Designing a minibinder against autophagy-related protein 1

Target, autophagy-related protein 1 from Nectriaceae (possibly a single domain): MSCHSQADSLCIAMEYVPTGDLQTYLRDHPALPEDDSRQITSQVLRGLAIMHGEGFAHRDIKPQNVLIQQRPTPTEPGPWWVKLSDFGISKRLEAAASGATTVIGTAEYMAPERLRCLPDIKYPAADMWALGVMTFSILTKSCMFPSPLRILEYETSPDTLFPRGSLDDFHVSSDGQAFIRALLRLKPDERLDSKAAICHAWVQSWMPSAPMIPDDRSE

Starting binder, 67 residues: GKEELLEFFRSLAKKKGAVMERVVDGDLPIIRAYDPEKDEPLAGVPFEDTPEEEADRMLEIFKKRVE

A model of the two together, with the target as the first chain:
Amino acid sequence: MSCHSQADSLCIAMEYVPTGDLQTYLRDHPALPEDDSRQITSQVLRGLAIMHGEGFAHRDIKPQNVLIQQRPTPTEPGPWWVKLSDFGISKRLEAAASGATTVIGTAEYMAPERLRCLPDIKYPAADMWALGVMTFSILTKSCMFPSPLRILEYETSPDTLFPRGSLDDFHVSSDGQAFIRALLRLKPDERLDSKAAICHAWVQSWMPSAPMIPDDRSE
Amino acid sequence: GKEELLEFFRSLAKKKGAVMERVVDGDLPIIRAYDPEKDEPLAGVPFEDTPEEEADRMLEIFKKRVE
Repeated sequence: MSCHSQADSLCIAMEYVPTGDLQTYLRDHPALPEDDSRQITSQVLRGLAIMHGEGFAHRDIKPQNVLIQQRPTPTEPGPWWVKLSDFGISKRLEAAASGATTVIGTAEYMAPERLRCLPDIKYPAADMWALGVMTFSILTKSCMFPSPLRILEYETSPDTLFPRGSLDDFHVSSDGQAFIRALLRLKPDERLDSKAAICHAWVQSWMPSAPMIPDDRSE
Repeated sequence: GKEELLEFFRSLAKKKGAVMERVVDGDLPIIRAYDPEKDEPLAGVPFEDTPEEEADRMLEIFKKRVE
């Protein structure tokens, strides 16, 4: 139902106003069912795949940068429609130009190689880690890594510390858990990349029928 | 605590002929040991916003990594 053109169609005009970001939504609503979470994750993933295929990385994947264009309501059951915000990229460029201190926040979505300041960071792989952490947050309303310490601890025993218990409590399927686990591989080269992630069973079980990705490229 | 974690990194840097520096990655200040001869980082840790009890656990993790 989205369209960039105006014309005299009221339906088209009503679909252009963003209704908010995913972080605000998650704060105010119960955890999303797996199917809803899959829709959101798959759309973000397809945006990442386009960016990564063009040689770019987002570098700031988090729920605050996922804009909700459309969501189901009790009277309008329908698919989620989300897109990635480039707002974080613009803030980074503006801050670099001014030399100002950026907004202080937590490193909840930061890949372990970034926390360790390793050389030659593969930022597309860091985006995929952040996608995994965000997918967990959508499914559980819990932060998997509420502090950098938790990420460092995860590095010591990832198989033991993977939050199977939490995911089981929210009835996340084995495919969903496998998807998240594959995004949270410690080594960037072993981590599920965006091209492979689109082909993952968990993502493929959602049958997209509406435009998801092209709209964020029209700006 | 945080003083002990910082001293660990100072000692590591001294042993390796490296320097201590502060870097910011996005919103996160990190203290790291940097090897100026190889022009590469050796190790880094989030520090400035780290609570004292978490610093103790980070120190244990880093001590095991150098063993």

The target site includes loop residues Ile104 to Ala107, Met110 and Cys117 to Pro119, and helical residues Arg114 to Arg116, Tyr123, Pro148, Leu149, Leu152 and Glu153. All structures and binding outcomes here come from computation, not experiment. Changes are always in the binder, and residues numbered above 67 always belong to the target. The starting binder, which has no reliable placement on the target, is the first working design.

1. Problem: What does L28V do in the binder's second strand? Solution: The modelled interaction gets much stronger. With Leu28 there is no dependable pose, whereas Val28 nestles against Thr106, Ala107 and Met110. A compact nonpolar side chain probably fits this loop better. This becomes the working design.

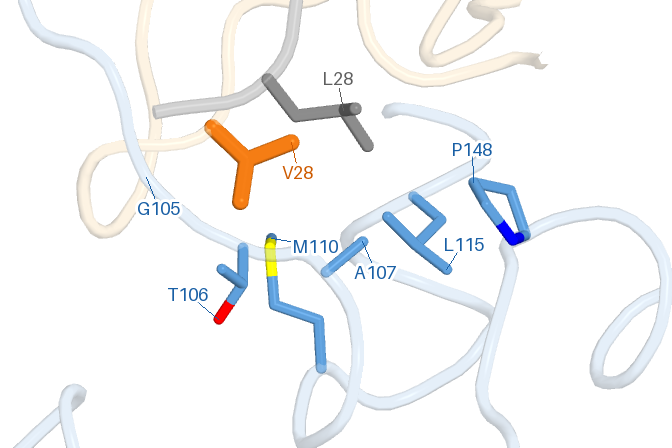
L28V near target Thr106, Ala107 and Met110, with the old side chain gray, the new one orange and target residues blue. Only one of the repeated predictions is pictured each time, with dashes for its possible hydrogen bonds; the description keeps to bonds found in a majority of the models.

2. Problem: How do D25N, R32W and P41Q, one in each strand, fare? Solution: They are predicted to diminish binding sharply and are dropped. Binder Asp25 normally forms a salt bridge with Arg114 and a hydrogen bond with Tyr123, while Arg32 and Pro41 rest on Cys117. The new design has no credible pose, so the cause cannot be traced.

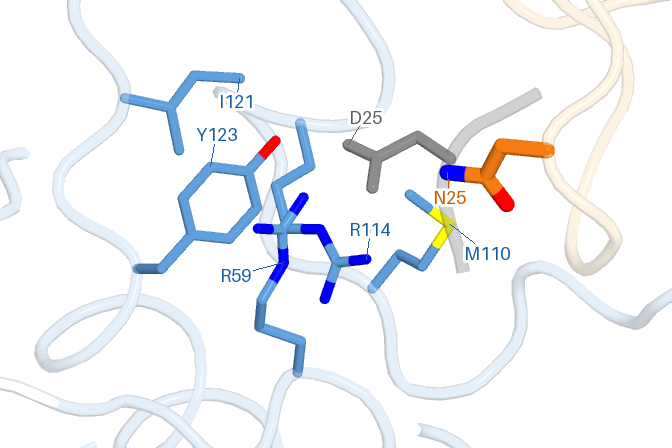
D25N overlaid on the working design's pose, near target Met110, Arg114 and Tyr123.

3. Problem: What happens with V28H? Solution: The design is a far poorer predicted binder, so valine stays. His28 keeps Met110 and hydrogen-bonds to the Thr106 backbone, but loses valine's packing against Thr106 and Ala107. Binder Glu40 also leaves Pro119, and Gly44 loses its backbone hydrogen bond with Arg116. The larger, polar ring may unseat the strand.

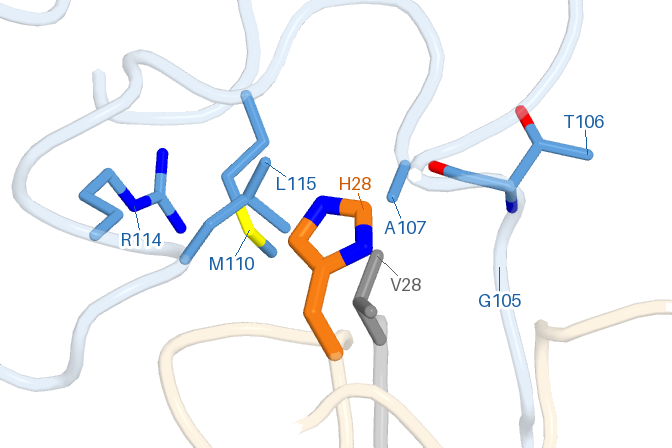
V28H beside target Thr106, Ala107 and Met110.

4. Problem: What follows from D27P in a loop, R32H in the second strand and R65M in the second helix? Solution: The modelled interaction gets much weaker, and none is kept. Pro27 trades a salt bridge with Lys91 for contact with Met110, His32 only grazes Cys117, and Met65 gives up a salt bridge with Glu155 while packing against Leu152. Binder Val28 loses Met110, perhaps because the neighbouring proline constrains the backbone.

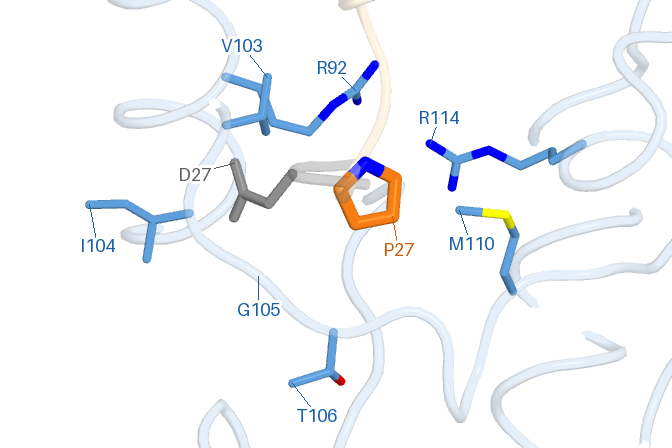
D27P near target Gly105, Thr106 and Met110.

5. Problem: How do V28I, P29V and the loop change D49N perform? Solution: The result is a much poorer predicted binder with no reliable pose, and it is set aside. Binder Pro29 has no steady target contact to lose, and Asp49 only faint ones. Isoleucine may crowd the space that suits Val28, though that change is not tested alone.

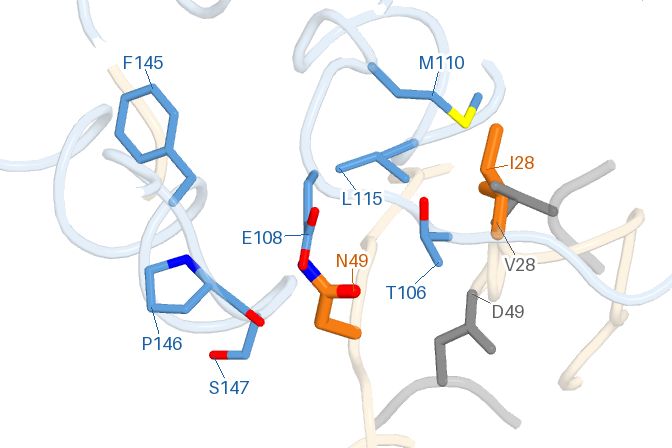
D49N and V28I overlaid on the working design's pose, near target Thr106, Met110 and Ser147.

6. Problem: What comes of D27G, R65M and, in the third strand, G44A? Solution: The set is predicted to boost binding and is carried forward. Gly27 replaces aspartate's salt bridge to Lys91 with a backbone hydrogen bond to Gly105, and removes a negative charge near target Asp60. Ala44 packs against Arg116 in place of a backbone hydrogen bond. Met65 touches Arg116 and Leu152, removing a positive charge near the former. Relief of repulsion may help, but R65M also appears in design 4, so it is no guarantee.

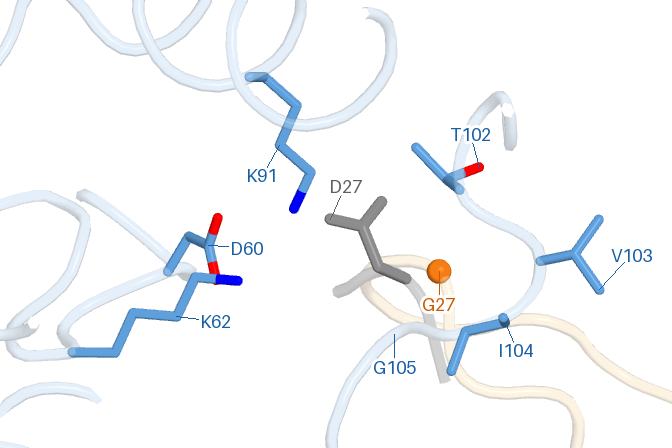
D27G near target Asp60, Lys91 and Gly105.

7. Problem: What do the strand changes I31V, D39N and P41V bring? Solution: The modelled interaction gets stronger, and all three join the working design. Asn39 settles against Pro119, which aspartate only brushes. Val41 keeps proline's contact with Leu118, and position 31 has no steady target contact either way. The closer fit at Pro119 is a plausible contributor.

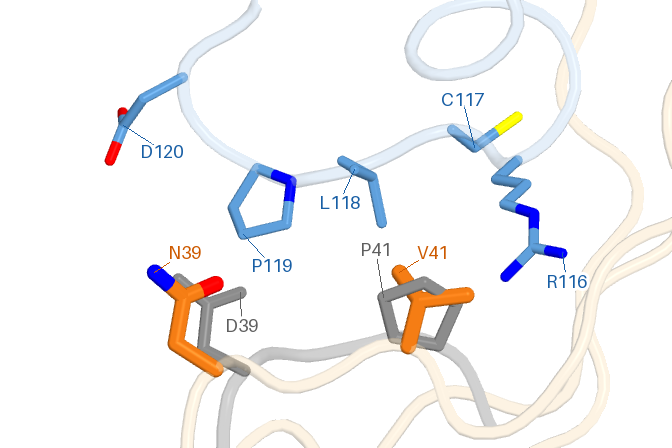
P41V and D39N near target Leu118, Pro119 and Asp120.

8. Problem: What about V28S, V41I and the helix change I61E? Solution: Predicted binding is greatly diminished, no dependable pose remains, and the set is discarded. Serine offers less nonpolar surface than Val28, and Ile41 adds bulk by Leu118. Glutamate puts a negative charge where Ile61 lies against Leu152 and the already negative Glu153. Any of these could contribute.

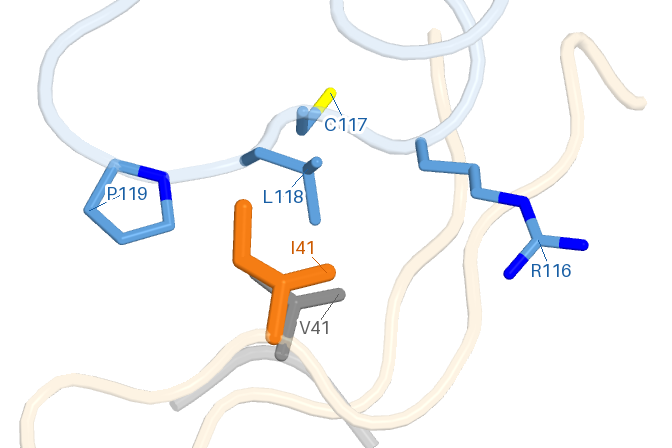
V41I overlaid on the working design's pose, near target Cys117 and Leu118.

9. Problem: Where do N39L, V41I and D49A lead? Solution: They give a poorer predicted binder and are not kept. Ile41 adds Cys117 to its Leu118 contact, and Ala49 packs against Pro148, which aspartate barely reaches. Leu39, however, loses Pro119, which may outweigh those gains.

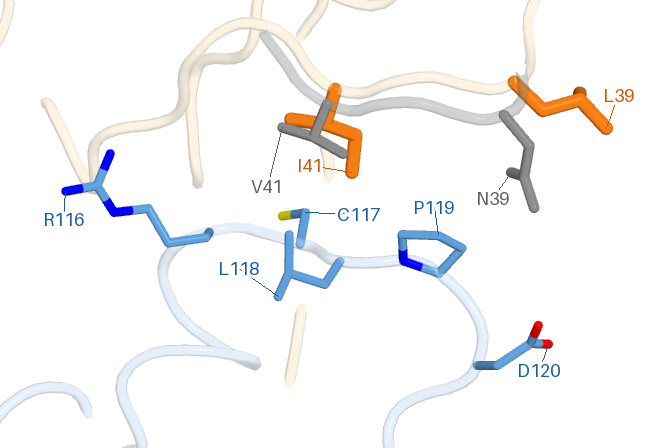
V41I and N39L near target Cys117, Leu118 and Pro119.

10. Problem: What is the effect of V45I in the third strand, D49S and the helix change F62Y? Solution: The modelled interaction gets far weaker, so the working design stands. The pose shifts, and none of the new residues holds a steady target contact. The clearest loss is Phe62 against Leu152. Tyrosine's hydroxyl may suit that nonpolar spot badly, but the shift obscures the cause.

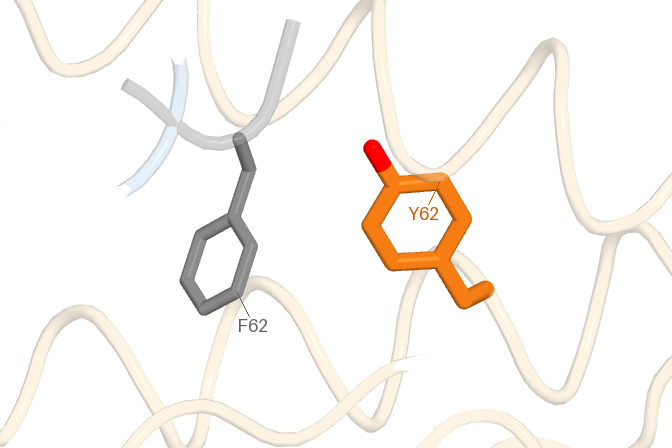
F62Y with the earlier binder overlaid on the new pose, and no target residue near enough to draw.

11. Problem: How does the design respond to V24E in the first strand and D49L and T50V in a loop? Solution: It is a better predicted binder and becomes the working design. Leu49 and Val50 both pack against Pro148, which their polar predecessors only skim. Nonpolar side chains probably suit the proline ring better. Glu24 gains a faint contact with Cys117, and binder Asp25 now packs against Arg114.

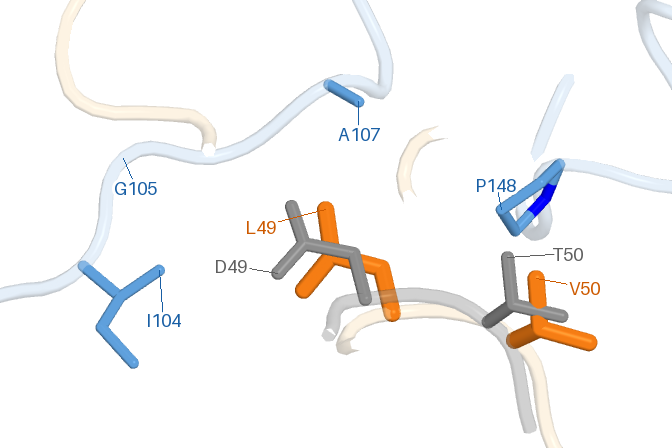
D49L and T50V near target Ala107 and Pro148.

12. Problem: What results from R32Q with the helix changes E54S and R57L? Solution: They are predicted to diminish binding greatly, leave no credible pose and are dropped. In the working design, Arg32 hydrogen-bonds to the Cys117 backbone, Glu54 hydrogen-bonds to Ser147, and Arg57 forms a salt bridge with Glu153. The latter two also lean on Leu149. Shorter, uncharged replacements probably cannot fill these roles.

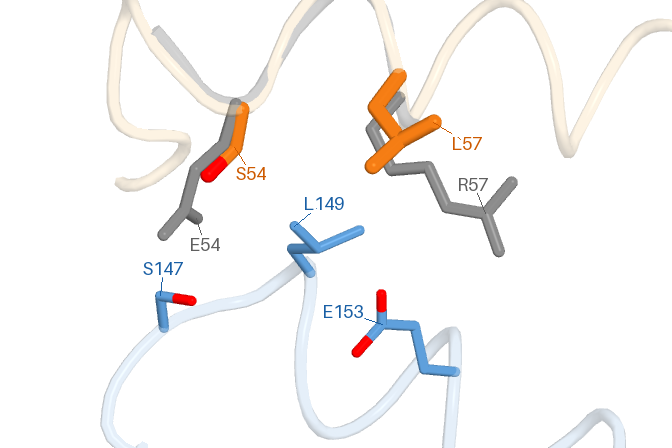
R57L and E54S overlaid on the working design's pose, near target Ser147, Leu149 and Glu153.

13. Problem: How do the loop changes G26L and L49W fare with E54L? Solution: The modelled interaction gets much weaker, with no trustworthy pose, and none is retained. Leucine adds bulk where Gly26 sits near Lys91, Gly105 and Arg114, and tryptophan may be too large beside Pro148. Leu54 cannot make glutamate's hydrogen bond to Ser147. Their effects cannot be separated.

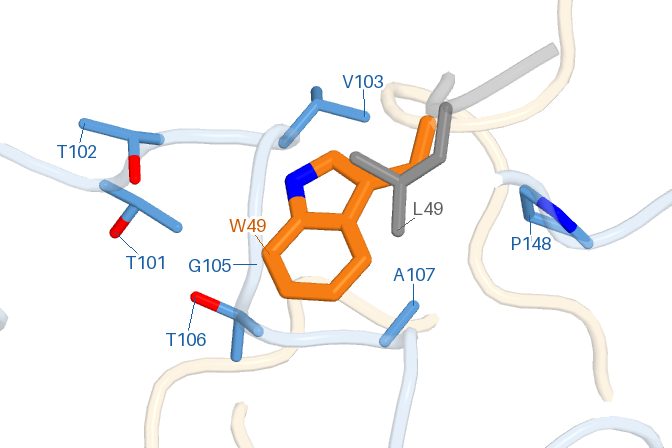
L49W near target Thr106, Ala107 and Pro148.

14. Problem: What do E24F, I30K and N39H do across the strands? Solution: The design is a poorer predicted binder and is set aside. Lys30 keeps isoleucine's contacts with Leu115 and Cys117 and adds a hydrogen bond to the Arg114 backbone. But Phe24 loses touch with Cys117, His39 only grazes Pro119, and binder Asp25 stops packing against Met110 and Arg114. These losses may outweigh the new bond.

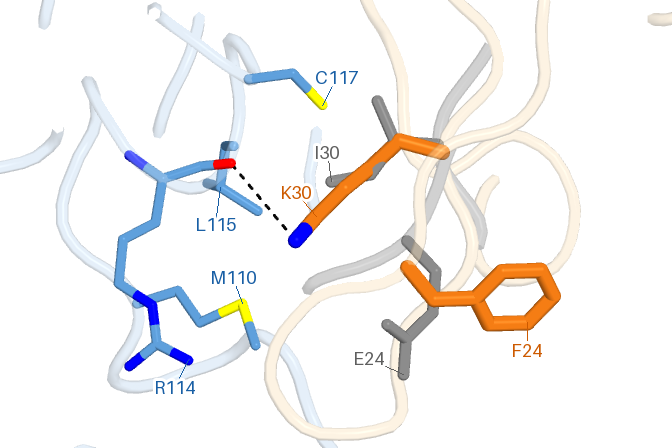
I30K and E24F near target Arg114, Leu115 and Cys117.

15. Problem: What happens with D25N, N39D and A44G? Solution: Predicted binding is essentially unchanged, and the working design stays. Asn25 swaps the salt bridge to Arg114 for a hydrogen bond and still bonds to Tyr123. Asp39 keeps Pro119 but sits near the like-charged Asp120. Gly44 loosens contact with Arg116, while binder Ile30 gains Arg116 and Pro46 gains Leu115. The charge at position 25 therefore seems dispensable in this setting.

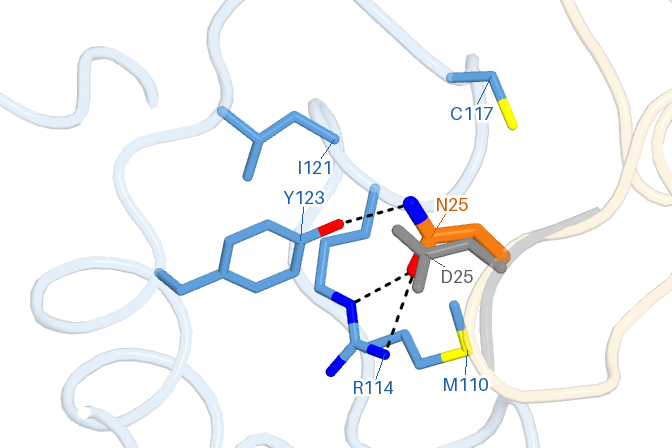
D25N near target Met110, Arg114 and Tyr123.

16. Problem: What comes of R32Y, N39L and the loop change P51R? Solution: The modelled interaction gets weaker, and the changes are dropped. Arg51 hydrogen-bonds to the Pro146 backbone and packs against Ser147, which proline only brushes. However, Tyr32 packs against Cys117 without arginine's hydrogen bond, Leu39 again loses Pro119, and binder Asp25 stops packing against Arg114 and Tyr123. The losses along the strands probably dominate.

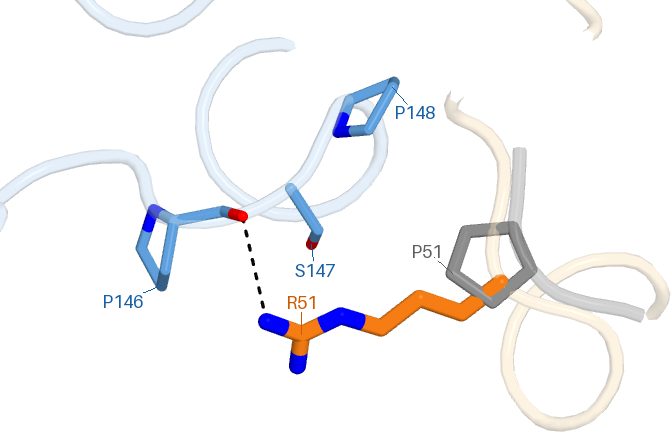
P51R near target Pro146, Ser147 and Pro148.

17. Problem: How do G27E, R32M and A44E perform? Solution: They give a far poorer predicted binder with no reliable pose, and are discarded. Glu27 restores a negative charge where glycine bonds to the Gly105 backbone, and Met32 cannot supply arginine's hydrogen bond to Cys117. Glu44 might pair with Arg116 but is much larger than alanine. No single cause stands out.

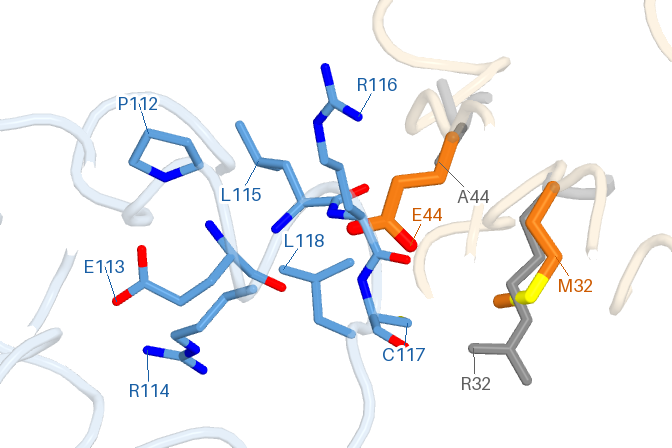
A44E and R32M overlaid on the working design's pose, near target Leu115, Arg116 and Cys117.

Design 11 is the best overall, a far better predicted binder than the start, with a confidently modelled interface. It carries V24E, D27G, L28V, I31V, D39N, P41V, G44A, D49L, T50V and R65M.

Final binder: GKEELLEFFRSLAKKKGAVMERVEDGGVPIVRAYDPEKNEVLAAVPFELVPEEEADRMLEIFKKMVE

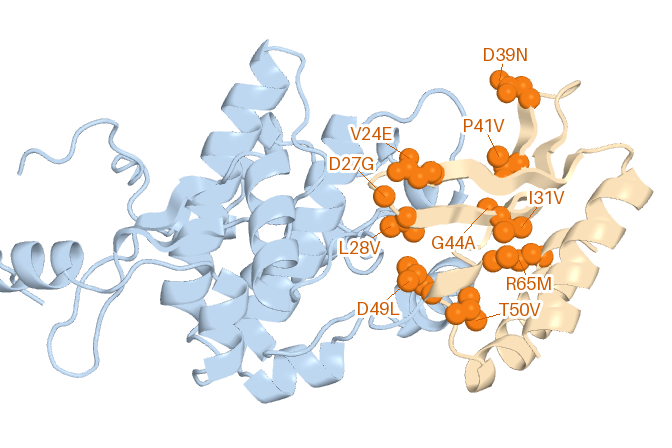
The final complex, with the target pale blue, the binder pale orange and side chains that differ from the start as orange spheres.

What does this target want? Most clearly, the predictions favor valine at binder position 28, against Thr106, Ala107 and Met110; leucine and histidine each do much worse. Other preferences rest on grouped changes and are less certain. Along the binder's strands and their connecting loop, they favor a hydrogen-bonding residue at 25 for Arg114 and Tyr123, glycine at 27 beside Gly105, isoleucine at 30 on Leu115, and arginine at 32 for the Cys117 backbone. Asparagine or aspartate at 39 meets Pro119, valine at 41 meets Leu118, and a small residue at 44 suits Arg116.

Across the other patch, the predictions favor moderately sized nonpolar residues at binder positions 49 and 50 on Pro148, and Met58, Ile61, Phe62 and Met65 around Leu152, with Glu54 and Arg57 reaching Ser147 and Glu153. They weigh against larger or polar residues at 28, leucine at 39, replacing Arg32, and putting polar groups into the cluster around Leu152.